# Nanobody design against a bacterial SCP2 domain-containing protein

Target, a bacterial SCP2 domain-containing protein: MIADIFASLDQHFQPQALQKPQSYYFSIDDQKKTVLLSPEGCRVEEGKTLENADCVCKTSAEFFLKVWNDCYQPSLSDFLTGRIKSNNPDMLKLFLRAFSK

Starting nanobody (numbered sequentially along the chain): QVQLQESGGGLVMTGGSLRLSCAVSGRTFSIYAMAWFRQAPGKEREFVSGMLASFDGGYSADSVKDRFTISRDKTKNTVYLQMNSLKPEDTAVYYCAAIPEFSDGSLLKPEEFDYWGQGTQVTVSS

Structure prediction before any mutation:
């Protein structure tokens, strides 16, 4: 489930995918998570703990699980129709790569 | 802040082609999304084709997706709509629209766009 995925993120994090610290805010239905990635590690915090995360991602649990579990890459139409929303889709791609997705 | 100017409209026969241009100018803002909308007489503006700055391609509405293609020229700050196999039902005023900053609404809806051009008339005769 969404909560389980985020609770185990630090165990799957590949820090070599990053050149600098990056902050993410995920709003996945009722799950709100702030994720801090750096070369030193991955930290997940509940809710919105940063006012201005570098990347915001809003989507449904169903769509997130499709991306995470089924290796689906979000398409331009998914962003345009609103199935997934982000201010920085390129940073979202980097997030997925940092967890081999 | 962002100014949009369409060009390339005109009269064309059924089966013909046109390429619309949208010149983008103004102050300093990065453009998050660009789209083409059209409005036929007595109808609401409808989405035609769109693109995000972070993607290399475009997406077109089902009614035109095999015939219309959006593209851009980064060096000229210009967005294009290539319209092929034109039909009389494509007759409309075509508008270029832009969102300079992220919006969490649907980008298929005209109310999500902050900046609009004046429109260019496309007329397809039989």
């Amino acid at each position: 489930m969404i909560a389980d995925i985020f609770a185990s993120l630090d165990q799957h994090f590949q820090p070599q995918a990053l050149q600098k610290p990056q902050s993410y805010y995920f709003s996945i239905d009722d799950q709100k998570k702030t994720v801090l990635l750096s070369p030193e590690g991955c930290r997940v915090e509940e809710g919105k703990t940063l006012e201005n995360a570098d990347c915001v991602c809003k989507t449904s649990a169903e769509f997130f699980l499709k991306v995470w579990n089924d290796c689906y890459q979000p398409s331009l139409s998914d962003f345009l129709t609103g199935r997934i929303k982000s201010n920085n889709p390129d940073m979202l791609k980097l997030f997925l790569r940092a967890f081999s997705k | 802040q962002v100014q949009l100017q369409e060009s390339g409209g005109g009269l064309v026969m059924t089966g013909g082609s046109l390429r619309l241009s949208c010149a983008v100018s103004g102050r300093t803002f990065s453009i998050y999304a660009m789209a083409w909308f059209r409005q036929a007489p007595g109808k609401e503006r409808e989405f035609v084709s769109g693109m995000l700055a972070s993607f290399d391609g475009g997406y077109s509405a089902d009614s035109v997706k095999d015939r219309f293609t959006i593209s851009r020229d980064k060096t000229k700050n210009t967005v294009y709509l290539q319209m092929n196999s034109l039909k009389p039902e494509d007759t409309a005023v075509y508008y270029c629209a832009a969102i300079p900053e992220f919006s969490d609404g649907s980008l298929l809806k005209p109310e999500e766009f902050d900046y609009w051009g004046q429109g260019t008339q496309v007329t397809v005769s039989s």

All structures and binding effects described here were computed, not measured.

## Trial 1: Gly50 to Asn

With asparagine in place of Gly50 in the nanobody's CDR2, predicted binding was stronger. Glycine had only grazed the target's Leu76 and Leu80, whereas asparagine packed against Leu80 and hydrogen-bonded to its backbone, probably providing an anchor. The pose shifted: the binder's Phe55, Tyr59 and Phe102 reached the target's Asp90, Thr81 and Val56, respectively, while Tyr32, Leu52 and Ser54 each lost a contact. This design became the running best.

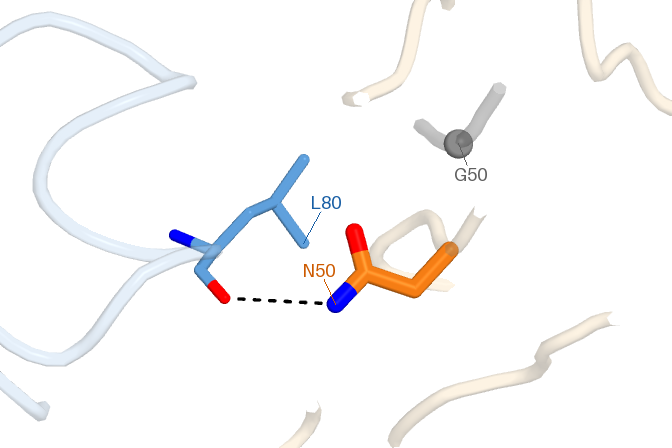
Asparagine (orange) in place of Gly50 (gray), beside the target's Leu80 (blue). Only one of the repeated predictions is pictured each time, with dashes for its possible hydrogen bonds; a bond that most other predictions lack is treated as absent in the text.

## Trial 2: Leu52 to Ile

Isoleucine in place of Leu52 in CDR2 made the modelled interaction weaker. It kept leucine's contact with the target's Leu80 and added Phe79, but the binder's Leu107 lost Leu80, and its Phe55 traded the target's Asp90 for Leu76 and Phe79. Branching nearer the backbone may have disturbed the surrounding fit.

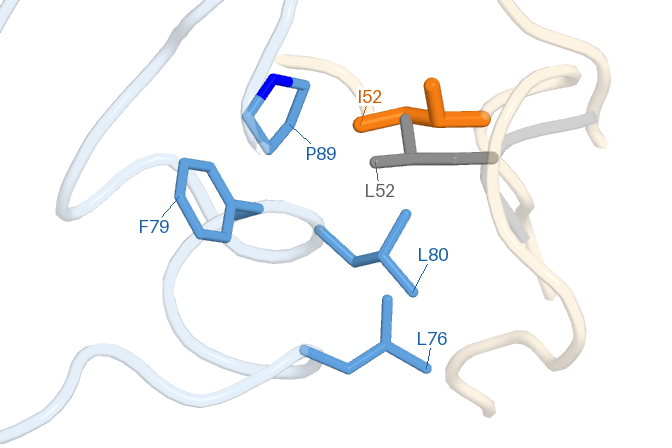
Isoleucine in place of Leu52, near the target's Leu76, Phe79 and Leu80.

## Trial 3: Pro100 to Asn

Asparagine in place of Pro100 in CDR3 was predicted to diminish binding greatly. Neither residue touched the target consistently. Elsewhere, two hydrogen bonds formed and the binder's Leu107 lost the target's Leu80, which hardly explains so large a drop. Proline's rigid ring may have held the loop in shape.

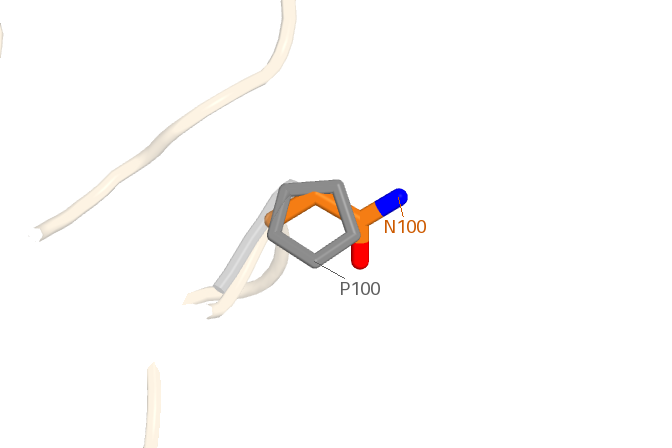
Asparagine in place of Pro100, with no target residue close enough to show.

## Trial 4: Ser103 to Gly

Glycine in place of Ser103 in CDR3 was inferior to the running best by the score. Serine had made no lasting contact, while the new glycine and nearby Gly105 both formed backbone hydrogen bonds to the target's Lys85. However, the binder's Asp104 stopped packing against the target's Lys58, and added loop flexibility may have outweighed the new bonds.

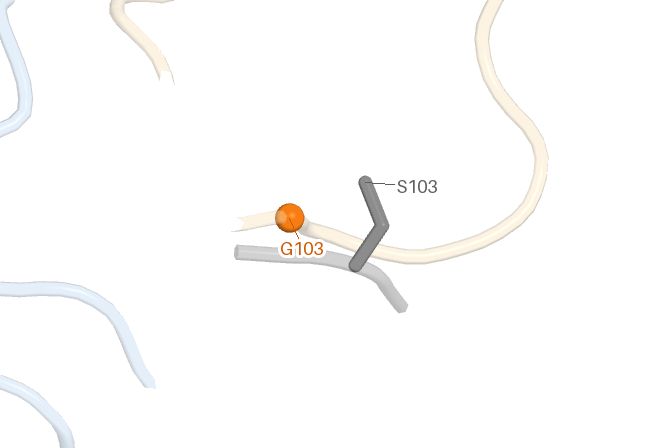
Glycine in place of Ser103, with no target residue near enough to draw.

## Trial 5: Leu108 to Phe

Predicted binding was weaker with phenylalanine in place of Leu108 in CDR3. Leucine had only brushed the target's Leu80, and the ring now rested on Thr81. The binder's Leu52 and Phe55 gained hydrophobic contacts, but Asn50 lost its hydrogen bond to Leu80, possibly the greater cost.

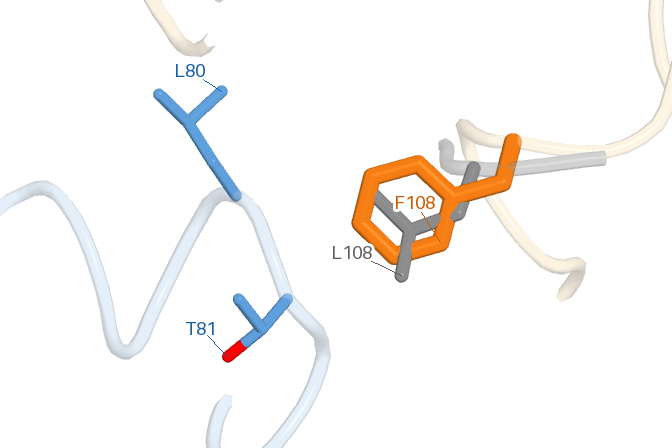
Phenylalanine in place of Leu108, beside the target's Leu80 and Thr81.

## Trial 6: Leu107 to Phe

Phenylalanine in place of Leu107 in CDR3 was predicted to be strongly deleterious. Leucine had packed against the target's Leu80, but the variant could not be placed reliably on the target. The larger, flat ring may not have fitted.

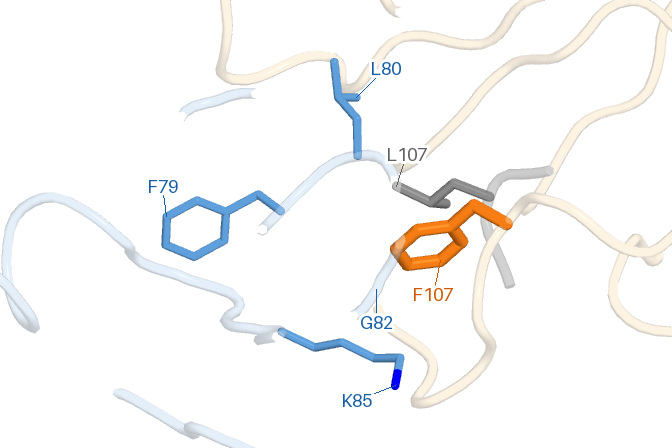
Phenylalanine in place of Leu107, near the target's Phe79, Leu80 and Lys85.

## Trial 7: Leu107 to Lys

The modelled interaction got much weaker with lysine in place of Leu107. No dependable binding pose emerged. A charged side chain is a poor partner for the target's Leu80, and together with the phenylalanine result this suggested that both shape and hydrophobicity mattered here.

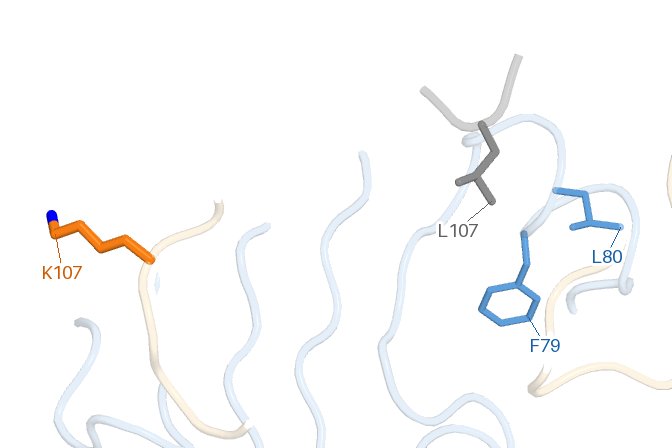
Lysine in place of Leu107, overlaid on the earlier pose near the target's Phe79 and Leu80.

## Trial 8: Tyr59 to Arg

Arginine in place of Tyr59 in CDR2 was far inferior by the score. Tyrosine had lain against the target's Leu80 and Thr81, whereas the variant's position on the target was uncertain. A flexible, charged chain probably covered this uncharged helical surface less well than a ring.

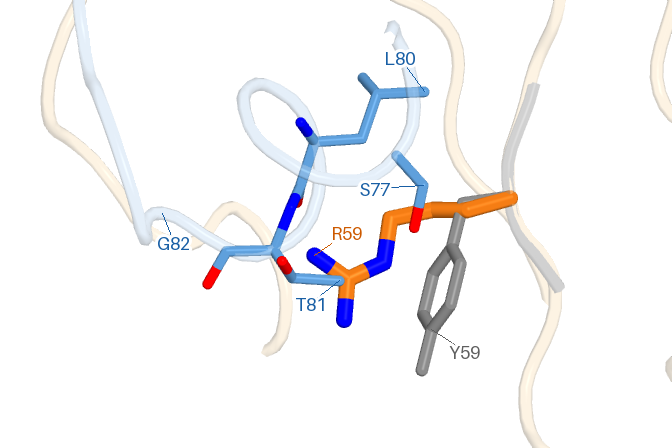
Arginine in place of Tyr59, overlaid on the earlier pose near the target's Ser77, Leu80 and Thr81.

## Trial 9: Tyr32 to Met

With methionine in place of Tyr32 in CDR1, predicted binding was much weaker. Tyrosine had made only marginal contact with the target's Ser86, yet the variant had no well-defined pose. That contact does not explain the loss; the ring may have supported the neighbouring loops.

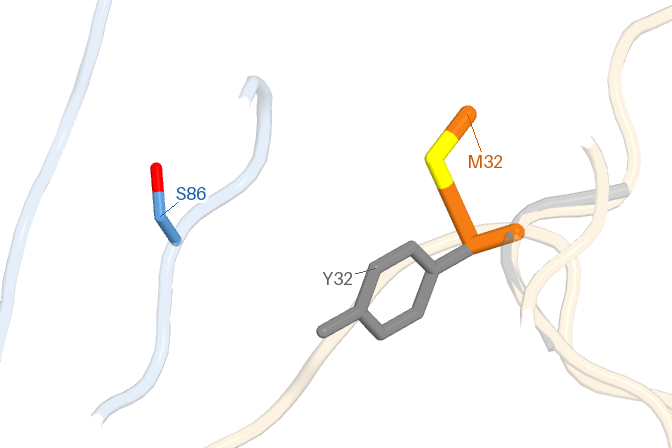
Methionine in place of Tyr32, overlaid on the earlier pose beside the target's Ser86.

## Trial 10: Gly58 to Tyr

Tyrosine in place of Gly58 in CDR2 was predicted to diminish binding sharply. Glycine had lightly touched the target's Leu76 and Leu80, and the variant did not dock convincingly. There may have been no room for a ring, or the loop may have needed glycine's backbone freedom.

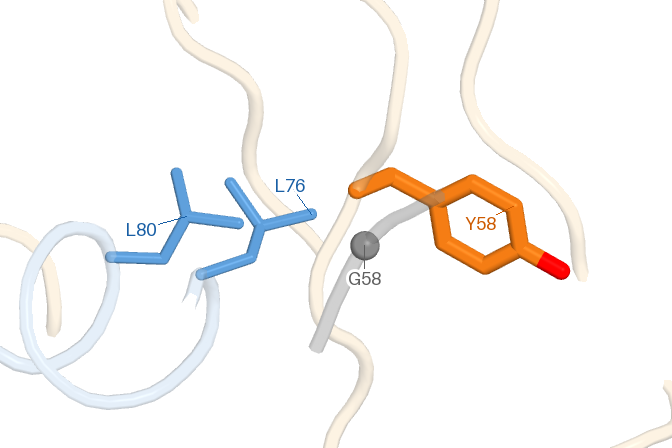
Tyrosine in place of Gly58, near the target's Leu76 and Leu80.

## Trial 11: Asn50 to Trp

Tryptophan in place of Asn50 made the modelled interaction far weaker. Asparagine had packed and hydrogen-bonded at the target's Leu80, but with tryptophan no trustworthy pose remained. The indole was probably too bulky for a site that had accommodated glycine and asparagine.

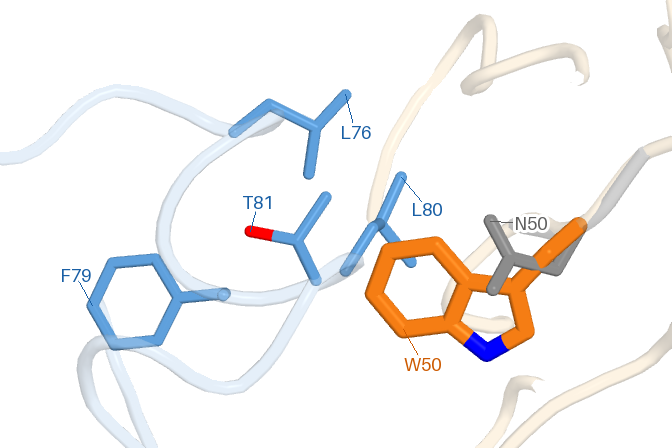
Tryptophan in place of Asn50, overlaid on the earlier pose near the target's Leu76, Phe79, Leu80 and Thr81.

## Trial 12: Leu52 to Asn

Asparagine in place of Leu52 was predicted to be highly deleterious. Leucine had rested on the target's Leu80, while the variant lacked a reliable placement. Although similar in size, asparagine is polar and likely ill suited to burial against this hydrophobic patch.

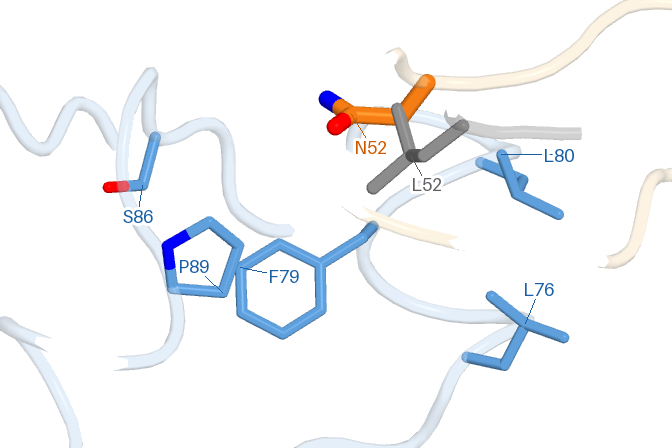
Asparagine in place of Leu52, near the target's Leu76, Phe79 and Leu80.

## Trial 13: Leu52 to Tyr

Predicted binding was weaker with tyrosine in place of Leu52. The ring reached the target's Leu76 and Phe79 as well as Leu80, but the binder's Leu107 lost Leu80, as it had with isoleucine. Position 52 seemed to need a hydrophobic residue, with leucine's shape fitting best of those tried.

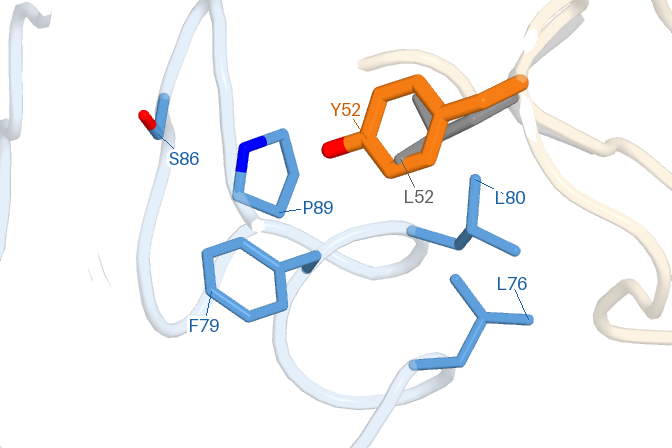
Tyrosine in place of Leu52, beside the target's Leu76, Phe79 and Leu80.

## Trial 14: Asp104 to Glu

Glutamate in place of Asp104 in CDR3 was predicted to be neutral. Like aspartate, it packed against the target's Lys58, formed a salt bridge with it and made a backbone hydrogen bond to Lys85. The flexible lysine probably accommodated either length of acid. The running best kept aspartate.

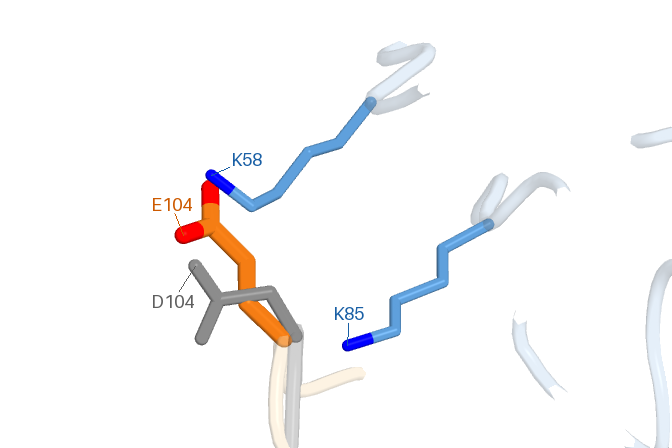
Glutamate in place of Asp104, with the target's Lys58 and Lys85.

## Trial 15: Asn50 to Ile

Isoleucine in place of Asn50 was markedly inferior by the score. It still packed against the target's Leu80, but its side chain could not hydrogen-bond to the backbone. The binder's Tyr59 also lost the target's Thr81, and new packing by Ser54 and Phe55 did not compensate. This supported a role for asparagine's amide beyond filling space.

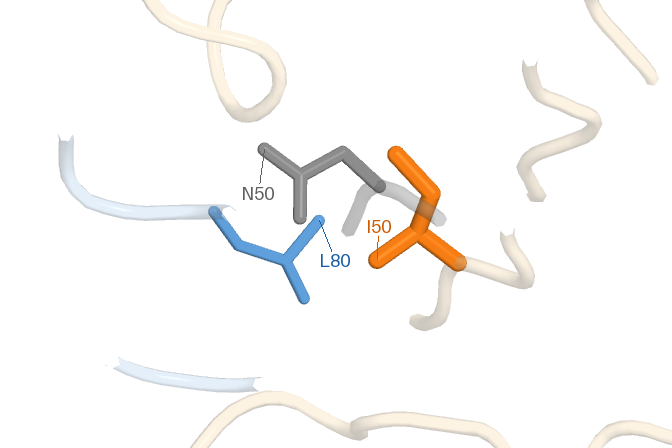
Isoleucine in place of Asn50, beside the target's Leu80.

## Trial 16: Tyr59 to Leu

The modelled interaction got weaker with leucine in place of Tyr59. Leucine retained the contact with the target's Leu80 but missed Thr81. It cost less than arginine had, suggesting that a nonpolar side chain did part of the job and tyrosine's longer reach added to it.

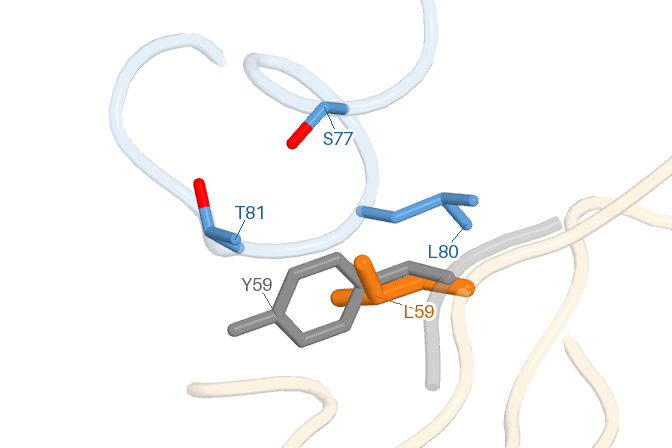
Leucine in place of Tyr59, near the target's Ser77, Leu80 and Thr81.

## Trial 17: Phe102 to His

Histidine in place of Phe102 in CDR3 was predicted to diminish binding severely. Phenylalanine had packed against the target's Val56, Lys85, Ser86 and Asn87, whereas the variant settled into no clear pose. The smaller, more polar ring probably filled this site poorly.

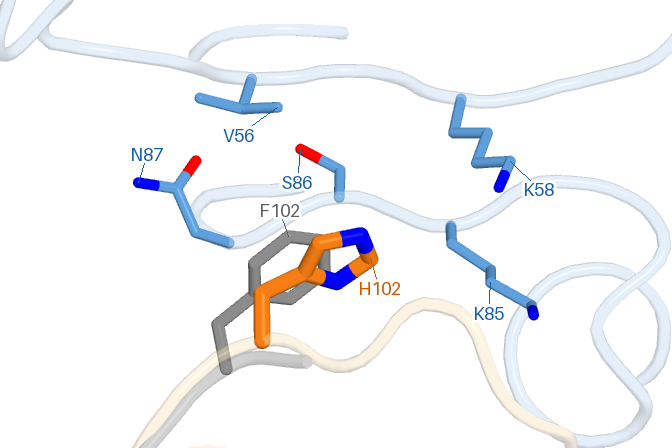
Histidine in place of Phe102, near the target's Val56, Lys85, Ser86 and Asn87.

## Trial 18: Phe102 to Tyr

Tyrosine in place of Phe102 was predicted to boost binding. It kept phenylalanine's contacts with the target's Val56, Lys85, Ser86 and Asn87. The binder's Tyr32 regained a hydrogen bond to the target's Ser86 backbone and Phe55 picked up Leu76, although Leu107 lost Leu80. No hydrogen bond appeared for the new hydroxyl, so the gain may have come from a subtle change in seating. This design became the running best.

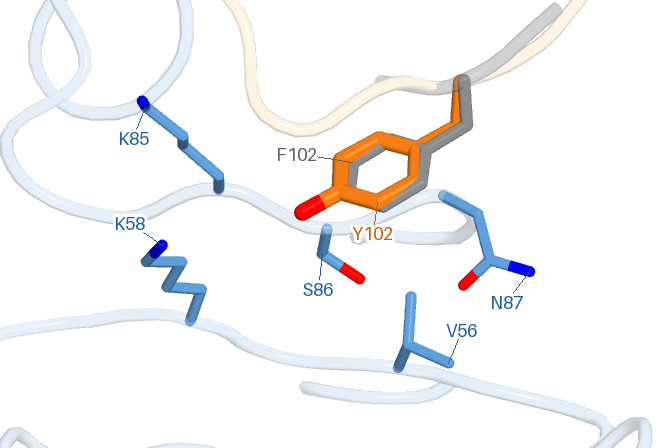
Tyrosine in place of Phe102, beside the target's Val56, Lys85, Ser86 and Asn87.

## The final design and what the target wants

The best design overall carried asparagine in place of Gly50 and tyrosine in place of Phe102. Its predicted binding was far stronger than that of the starting nanobody, with moderate confidence in the modelled interface.

Final nanobody: QVQLQESGGGLVMTGGSLRLSCAVSGRTFSIYAMAWFRQAPGKEREFVSNMLASFDGGYSADSVKDRFTISRDKTKNTVYLQMNSLKPEDTAVYYCAAIPEYSDGSLLKPEEFDYWGQGTQVTVSS

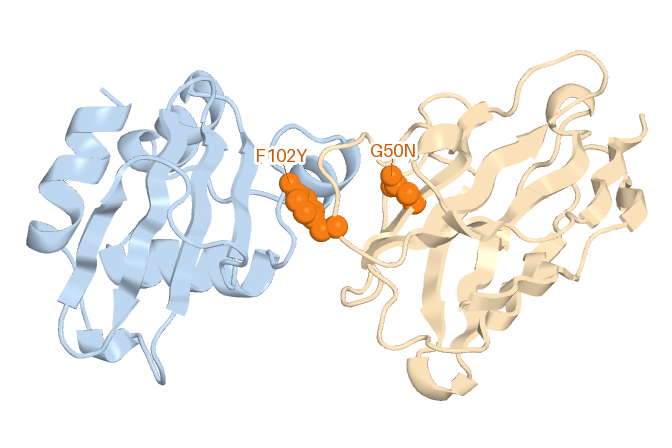
The final complex, with the target in pale blue, the binder in pale orange and the changed side chains as orange spheres.

Around the target's Leu76, Leu80 and Thr81, the predictions favored closely fitted hydrophobic packing with a polar anchor. On the binder, that meant asparagine at 50 to bond with the Leu80 backbone, leucine at 52 and tyrosine at 59. The binder's Phe55, never varied, extended the interface to the target's Pro89 and Asp90.

At the target's Val56, Lys58 and Lys85 to Asn87 loop, the predictions favored a six-membered aromatic ring at binder position 102, preferably tyrosine, and either acid at 104 to pair with Lys58. They also favored keeping the binder's Tyr32, Gly58, Pro100, Ser103, Leu107 and Leu108, even where direct contact was slight or absent.

The changes to avoid, by these predictions, were bulky rings at 50, 58, 107 or 108, isoleucine at 50, positive charge at 59 or 107, asparagine at 52 and histidine at 102. Extra contacts alone were a poor guide, since several mutations that added them still weakened predicted binding.